# Mutating a nanobody against a 2H phosphoesterase domain

The target was the Swiss Army Knife 2H phosphoesterase domain-containing protein from Chlamydiota.

Target sequence: MLKKFIQQFALTAVLIATFPHPISAAIDYCVEDQPQVIEQVLQFEQKGILKQKDNGYLYVDVSNDYIKYALPLIEAAGKLVPPNHYTSKKGIGAHISVMYENEQIINEIWEIKELGQEFNFTVKELRTVKLNNNQKMKKLWLIAVEAPELERLRESYGLSPKLKGHDFHITVGSQIPGKPQEQKPVELLKEAA

Starting nanobody, numbered sequentially along the chain: QVQLQESGGGLVQAGDSLRLSCTTSGSIHDFNYVGWFRQAPGEEREFGASINGDGDTDYADSVKGRFTISRDNAKNTVYLQMNSLKAEDTAVYYCAARRLLKGPKKKYYNYWGQGTQVTVSS

Predicted starting complex, target first:
Amino acid sequence: MLKKFIQQFALTAVLIATFPHPISAAIDYCVEDQPQVIEQVLQFEQKGILKQKDNGYLYVDVSNDYIKYALPLIEAAGKLVPPNHYTSKKGIGAHISVMYENEQIINEIWEIKELGQEFNFTVKELRTVKLNNNQKMKKLWLIAVEAPELERLRESYGLSPKLKGHDFHITVGSQIPGKPQEQKPVELLKEAA
Amino acid sequence: QVQLQESGGGLVQAGDSLRLSCTTSGSIHDFNYVGWFRQAPGEEREFGASINGDGDTDYADSVKGRFTISRDNAKNTVYLQMNSLKAEDTAVYYCAARRLLKGPKKKYYNYWGQGTQVTVSS
């Protein structure tokens, strides 16, 4: 009764409210000018297979070469370690996140029809992102990619083109950086180039 | 029929703690995902925290470090411990669960509770 009324109202609202929601504030990142890393990753296939964990997490499975051969070339101040999803026997390896479980539940997405299909992307640049876990500063190293096919996939399910407003990327490693004053001033994502 | 029942909401002051409970009428082990979502007046429903079948947790940035999700399989209950509450945490809190259906393709059924009100006065 109430559920049926809400469904009818929601269908009407969907027809009226076609505009996407405002994108969340940009995540601070730094573009890292290390041509040797980009030159290496450009040798790898810029495509992967759409896969899903049992909990619903949706990702593009890409070559582990993106971690294996890029990570040693990265020049970083401090110890750089590979991601746990790469080193763990149960990990999914190198990947591009496409859709979180919570997005699927909130938007009533029950099935992803494109599982097993191939998706293309274009390597863009090497980036770092600082994460503050209240007690430790952590720095992620990632390969940003352009993935219009993944943007269209998300939009075909009623989602914004980018995951939480973030560019698609492959995480290649992490480190605990030195004192904050040792890092370059952070430029906003929109000005990176 | 699977039912999700939230409890533990209420009126508290900023800085206080609350513990929400989400109890299922079936086995919580059957779910691949259980999560908490919230909706403030005039806002869209947003993700708060989740726990999967392996015990892995995830949190929205706005609650990370303050909220903790946990599971008690014997009681078929997922808890959300909310510490250091702020006025912006005022919302209706919904439990949601996801079950992967048996079959050759990945298909899911999503379940929602009716919500519990949390109000944080400044």
């Amino acid at each position: 009764m109430l559920k049926k009324f809400i469904q009818q109202f929601a269908l009407t609202a969907v027809l009226i409210a076609t505009f996407p929601h405002p994108i969340s504030a940009a995540i601070d990142y730094c573009v890292e000018d290390q041509p040797q890393v980009i030159e290496q990753v450009l040798q790898f296939e810029q495509k992967g297979i759409l896969k899903q964990k049992d909990n619903g997490y949706l990702y593009v499975d890409v070559s582990n070469d993106y971690i294996k051969y890029a990570l040693p070339l990265i020049e970083a101040a401090g110890k750089l370690v590979p991601p746990n999803h790469y080193t763990s026997k149960k990990g999914i390896g190198a990947h591009i996140s496409v859709m979180y479980e919570n997005e699927q539940i909130i938007n009533e997405i029950w099935e992803i029809k494109e599982l097993g299909q191939e998706f293309n992307f274009t390597v863009k640049e090497l980036r770092t992102v600082k994460l503050n876990n209240n007690q430790k500063m952590k720095k992620l190293w990632l390969i940003a990619v352009e993935a219009p096919e993944l943007e269209r996939l998300r939009e075909s399910y009623g989602l914004s083109p980018k995951l939480k407003g973030h560019d698609f990327h492959i995480t290649v490693g992490s480190q605990i950086p030195g004192k904050p004053q040792e890092q370059k001033p952070v430029e906003l994502l929109k000005e990176a180039a | 029929q699977v039912q999700l029942q939230e409890s533990g909401g209420g009126l508290v002051q900023a800085g206080d703690s609350l513990r929400l409970s989400c109890t299922t009428s079936g086995s919580i082990h059957d779910f691949n995902y259980v999560g908490w979502f919230r909706q403030a007046p005039g806002e869209e429903r947003e993700f708060g925290a989740s726990i999967n079948g392996d015990g892995d947790t995830d949190y929205a940035d706005s609650v990370k470090g303050r909220f903790t999700i946990s599971r008690d399989n014997a009681k078929n209950t997922v808890y959300l411990q909310m510490n250091s509450l702020k006025a912006e945490d005022t919302a209706v809190y919904y439990c949601a669960a996801r079950r992967l259906l048996k079959g050759p393709k990945k298909k899911y059924y999503n379940y929602w509770g009716q919500g519990t009100q949390v109000t944080v006065s400044s």

All structures here were computed rather than measured, so every effect on binding should be read as a prediction.

1. The first design combined A96L, K106N and N110G in CDR3. In the starting binder, the initial reference, A96 grazed target I105 and N110 rested against it, while K106 touched target Q52 and L115 and formed a salt bridge with D54. The mutations likely disfavored complex formation and were dropped. L96 packed against target I105, but G110 left it, and N106 kept only target L115. Binder K102 took over the salt bridge, and binder R98 exchanged its hydrogen bond to the target's I109 backbone for one to the N55 backbone. No single mutation could be blamed.

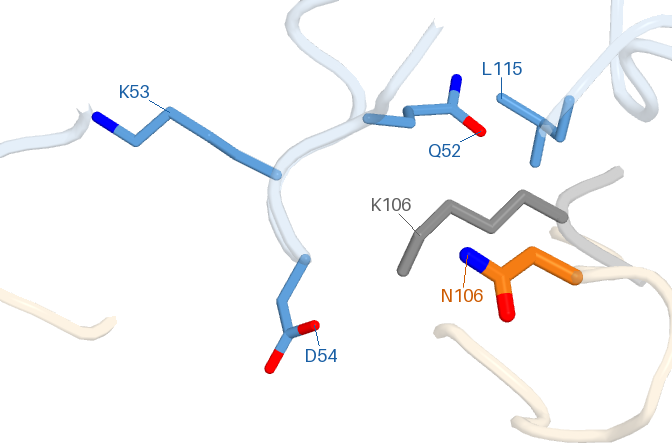
K106N near target Q52, K53, D54 and L115, with the old side chain gray, the new one orange and target residues blue. Each close-up shows one of several predicted models, with close polar atoms joined by dashes; the discussion ignores those that don't recur across predictions.

2. N32A and Y33W in CDR1 came together with K106G. N32 had lain against target D54 and N55, Y33 against target E101 and I105, and K106 had paired with target D54. The model predicted greatly impaired binding, and the reference stood. The variant could not be placed reliably on the target, so contacts offered no explanation.

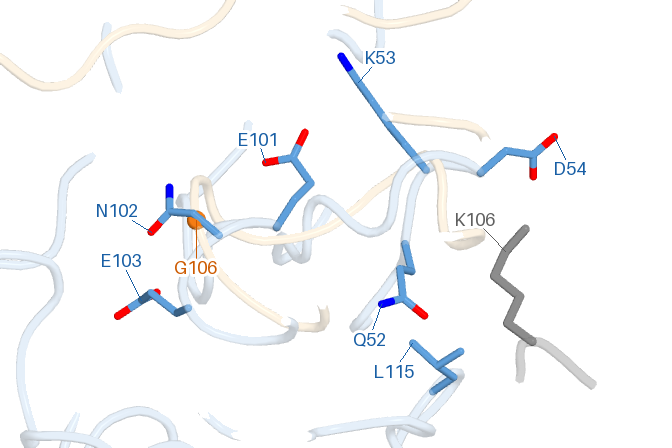
K106G overlaid on the reference pose, near target Q52, D54 and L115.

3. Y108P replaced a CDR3 tyrosine that nestled among target Q52, D54, G56 and W110. Its hydroxyl hydrogen-bonded to the target backbone at K53 and D54, and its main chain to that of target W110. The mutation presumably made the binder far inferior to the reference, and it was discarded. No dependable bound arrangement emerged. Proline has neither an aromatic ring nor a backbone NH, and it restricts loop shape, any of which may have mattered.

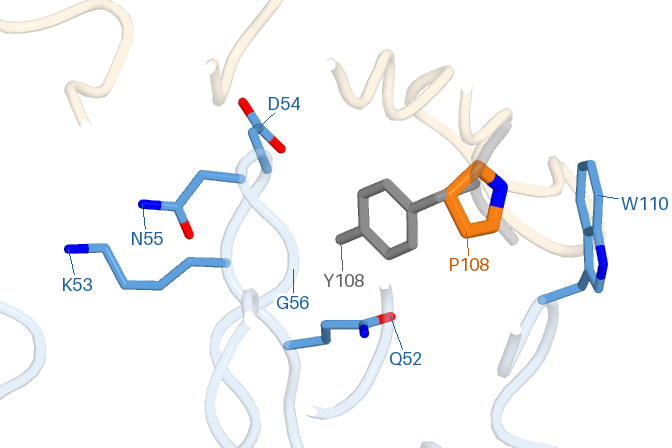
Y108P beside target Q52 through G56 and W110.

4. Y108F removed only the hydroxyl that bonded to target K53 and D54. In simulations, the variant was predicted to bind more favorably than the reference, which it replaced. F108 still lay against target Q52, D54 and G56, traded packing with W110 for N55, and preserved the main-chain bond to target W110. The hydroxyl's bonds may not have repaid the cost of taking it out of water.

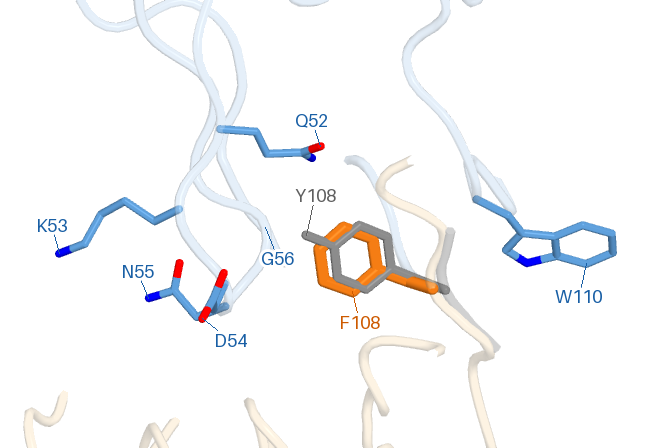
Y108F among target Q52 through G56 and W110.

5. K106V altered the lysine that paired with target D54, touched L115 and Q52, and now also bonded to the backbone of target Q52. Under K106V, predicted binding was much worse, so lysine stayed. Valine made no lasting contact, the binder shifted, and packing against target Q104 and E111 was lost. A short, uncharged side chain probably could neither span the gap nor complement the aspartate.

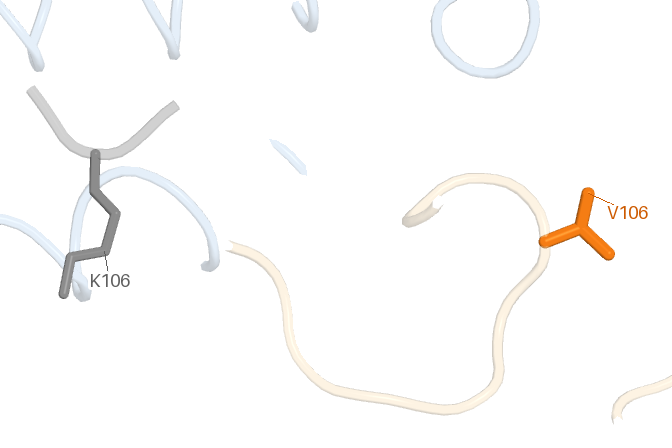
K106V with the reference overlaid on the variant's pose and no target residue near enough to draw.

6. K107R changed a CDR3 lysine that leaned on target E111. The expected result was essentially no change in binding, and the reference was kept. Arginine retained the contact and added a salt bridge to E111. Competition from water may have left that ion pair with little net value.

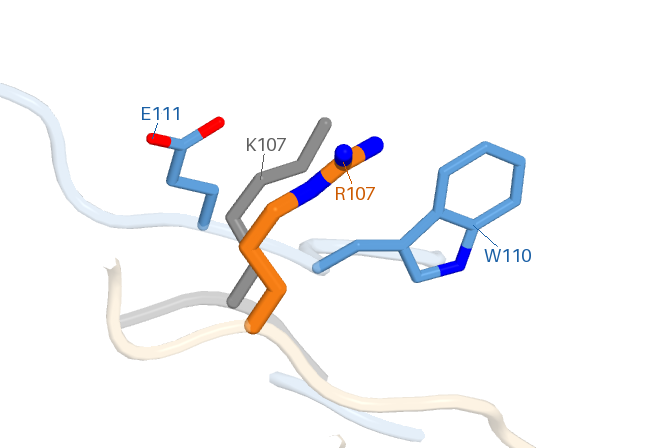
K107R beside target W110 and E111.

7. L100Y enlarged a CDR3 residue lying against target D54. It likely disfavored complex formation strongly and was not retained. Tyrosine still touched D54, while binder K107 lost target E111. The ring may have disturbed the loop, but these small contact changes did not explain so large an effect.

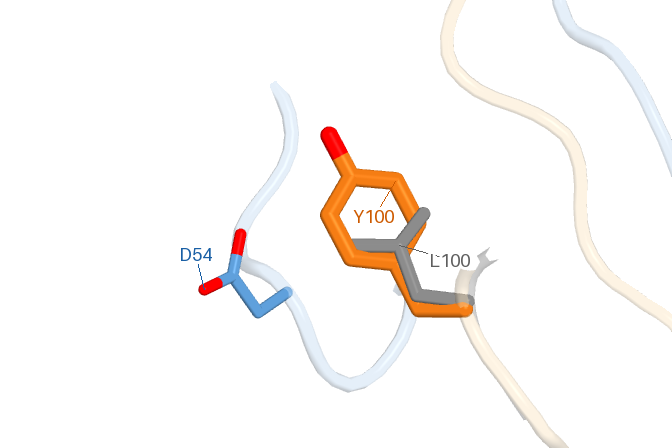
L100Y at target D54, with the reference overlaid on the variant's pose.

8. R98Y replaced a CDR3 arginine that lay along target Q104 and I105 and hydrogen-bonded to Q104 and the I109 backbone. The model predicted severely impaired binding, leaving the reference in place. Tyrosine touched only target I105, and the binder sat differently. Arginine's long reach and hydrogen-bond donors probably helped set the orientation.

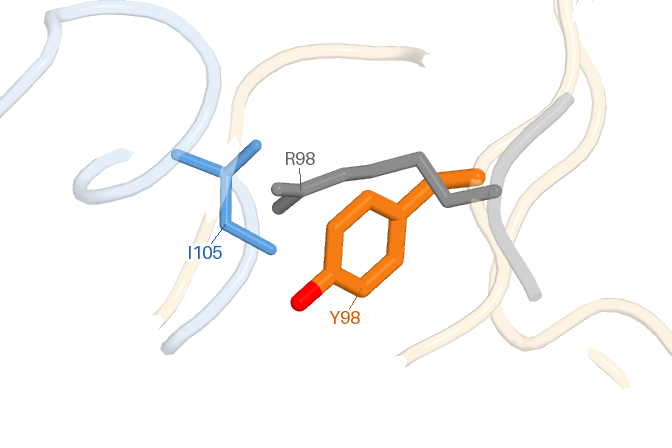
R98Y at target I105, with the reference overlaid on the variant's pose.

9. This design combined K106R, F108N and N110I. K106 had paired with target D54, F108 had covered the target loop around that residue, and N110 had touched target I105. The mutations presumably made the binder inferior to the reference and were set aside. R106 kept only the salt bridge, N108 merely brushed the target, and binder R98 lost its bond to target I109. I110 reached target I105, E108 and W110, but the added packing apparently could not offset the losses.

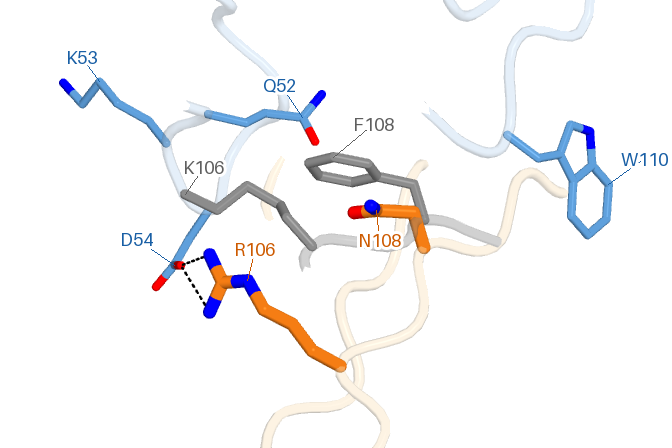
K106R and F108N near target Q52, D54 and W110, with the reference overlaid on the variant's pose.

10. N32V and Y33W were joined by N52Q in CDR2. N32 had contacted target D54 and N55, Y33 had contacted target E101 and I105, and N52 had scarcely reached target N55. The variant was predicted to bind more favorably and became the reference. V32 kept the same partners, W33 added target N102, and binder Q52 packed against and hydrogen-bonded to target N55. Framework R45 also met target I106. The broader ring and longer amide plausibly filled gaps, although their contributions were not separated from that of valine.

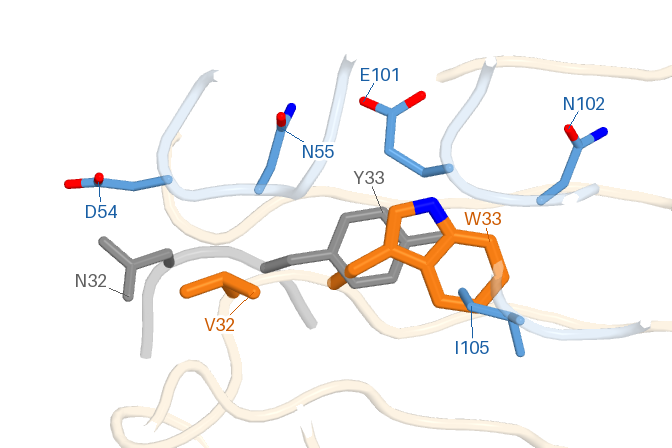
Y33W and N32V against target D54, N55, E101, N102 and I105.

11. K105P, F108Y and N110T were made together. K105 had skimmed target E111, F108 had covered the target's D54 loop, and N110 had touched target I105. With these mutations, computed binding was about the same, and none was adopted. P105 settled against target E111, Y108 restored the hydroxyl bonds, and T110 moved to target W110. Binder W112 lost a hydrogen bond to target E108, and binder K106 its packing with target Q52. Gains and losses may have cancelled.

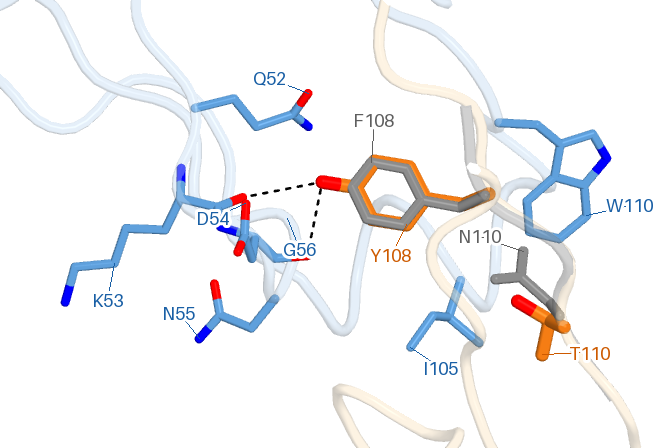
F108Y and N110T near target K53, D54, I105 and W110, with the reference overlaid on the variant's pose.

12. V32G, L100K and F108Y each changed a residue that touched target D54. The predicted result was a large loss of binding, so the reference remained. The binder shifted, leaving G32 only faintly in contact with target E101 and K100 with target D54. Y108 engaged target Q52 and W110 but no longer D54, N55 or G56. Losing nonpolar cover over this loop was a plausible cause, and a new positive charge near D54 evidently did not compensate.

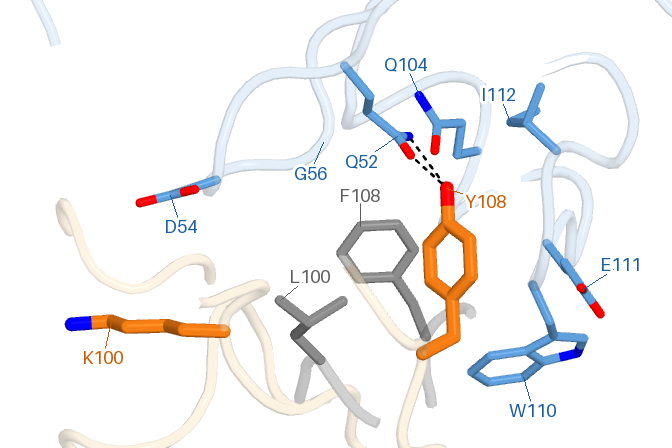
F108Y and L100K near target Q52, D54, G56 and W110.

13. N110D put a negative charge on the CDR3 residue beside target I105. It likely favored complex formation and was carried into the reference. D110 kept that contact and gained a hydrogen bond to target W110, probably because a carboxylate accepts a bond from the indole NH more strongly than an amide does. This seemingly outweighed lost packing at target N55 and Q104 and the loss of binder W112's bond to target E108.

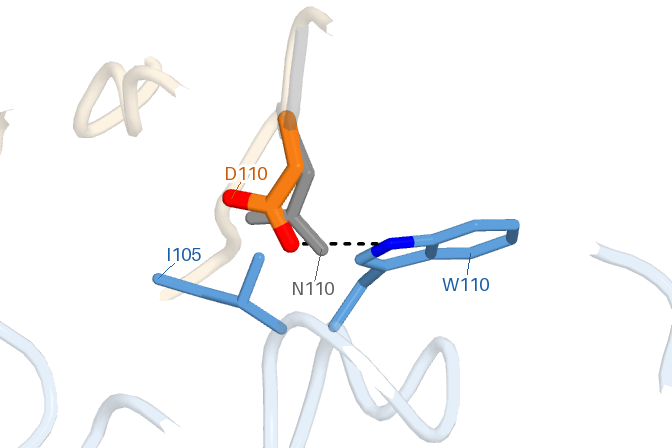
N110D beside target I105 and W110, with the previous reference overlaid on the variant's pose.

14. R98N shortened the residue that touched target I105 and bonded to Q104 and the I109 backbone. The model predicted sharply impaired binding, and arginine was retained. No trustworthy placement was found. Asparagine can donate hydrogen bonds, but it is uncharged and was probably too short to reach the same partners.

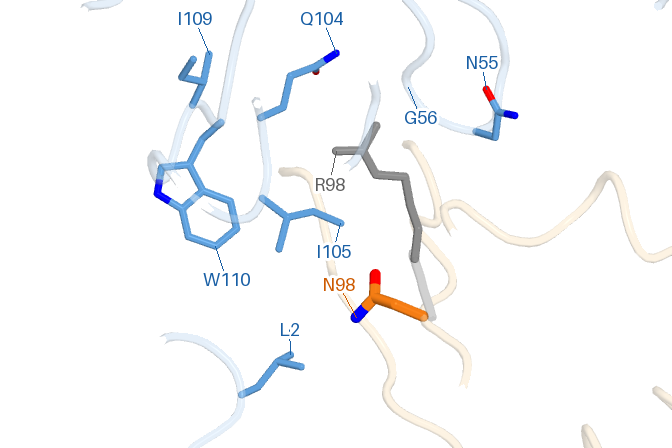
R98N near target N55, Q104, I105, I109 and W110.

15. R98Y was tried again in the updated reference, where arginine still bonded to target Q104 and I109. It presumably made the binder far inferior and was rejected. Tyrosine lay against target I105 and W110 without those bonds. The binder shifted, and its V32 and W33 lost packing, although new hydrogen bonds formed to target N102. Aromatic bulk again seemed no substitute for arginine's polar tip.

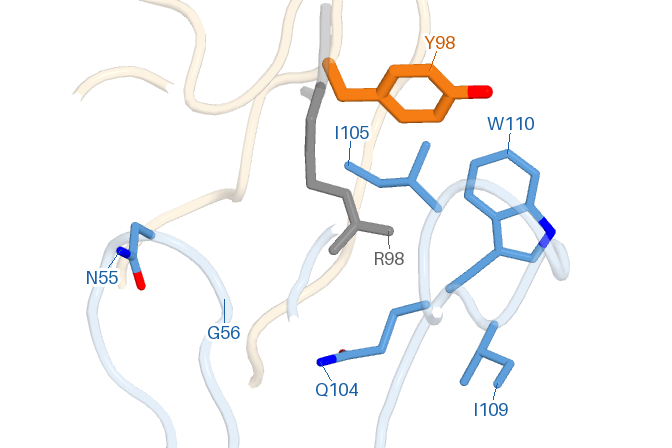
R98Y near target N55, Q104, I105, I109 and W110.

Design 13 was the best overall. It carried N32V, Y33W, N52Q, Y108F and N110D, had a confidently modeled interface, and was predicted to bind far better than the starting nanobody.

Final sequence: QVQLQESGGGLVQAGDSLRLSCTTSGSIHDFVWVGWFRQAPGEEREFGASIQGDGDTDYADSVKGRFTISRDNAKNTVYLQMNSLKAEDTAVYYCAARRLLKGPKKKFYDYWGQGTQVTVSS

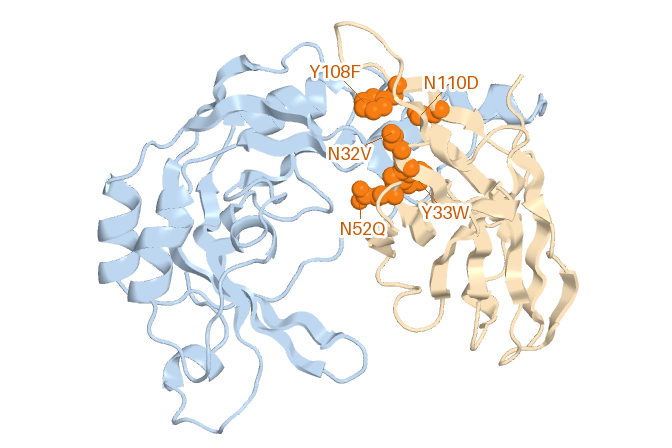
The final complex, with the target pale blue, the binder pale orange and side chains that differ from the start as orange spheres.

The predictions favored a binder that covered both the target's D54 loop and its helical surface from E101 to I106. In CDR3, they preferred arginine at 98 to bond with target Q104 and I109, leucine at 100 and lysine at 106 to meet target D54, phenylalanine at 108 to lie against the loop, and aspartate at 110 to bond with target W110. Binder V32, W33 and Q52 were favored as a set, while framework F37, R45, F47 and W112 supplied packing around target N102, I105 and I106.

The predictions argued against tyrosine or asparagine at binder position 98, tyrosine at 100, a short uncharged residue at 106, and removal of the ring at 108. Extra polar contacts were no guarantee of better predicted binding: the salt bridge from binder R107 brought no clear gain, and the single mutation that removed the hydroxyl at 108 was favored despite the hydrogen bonds it gave up.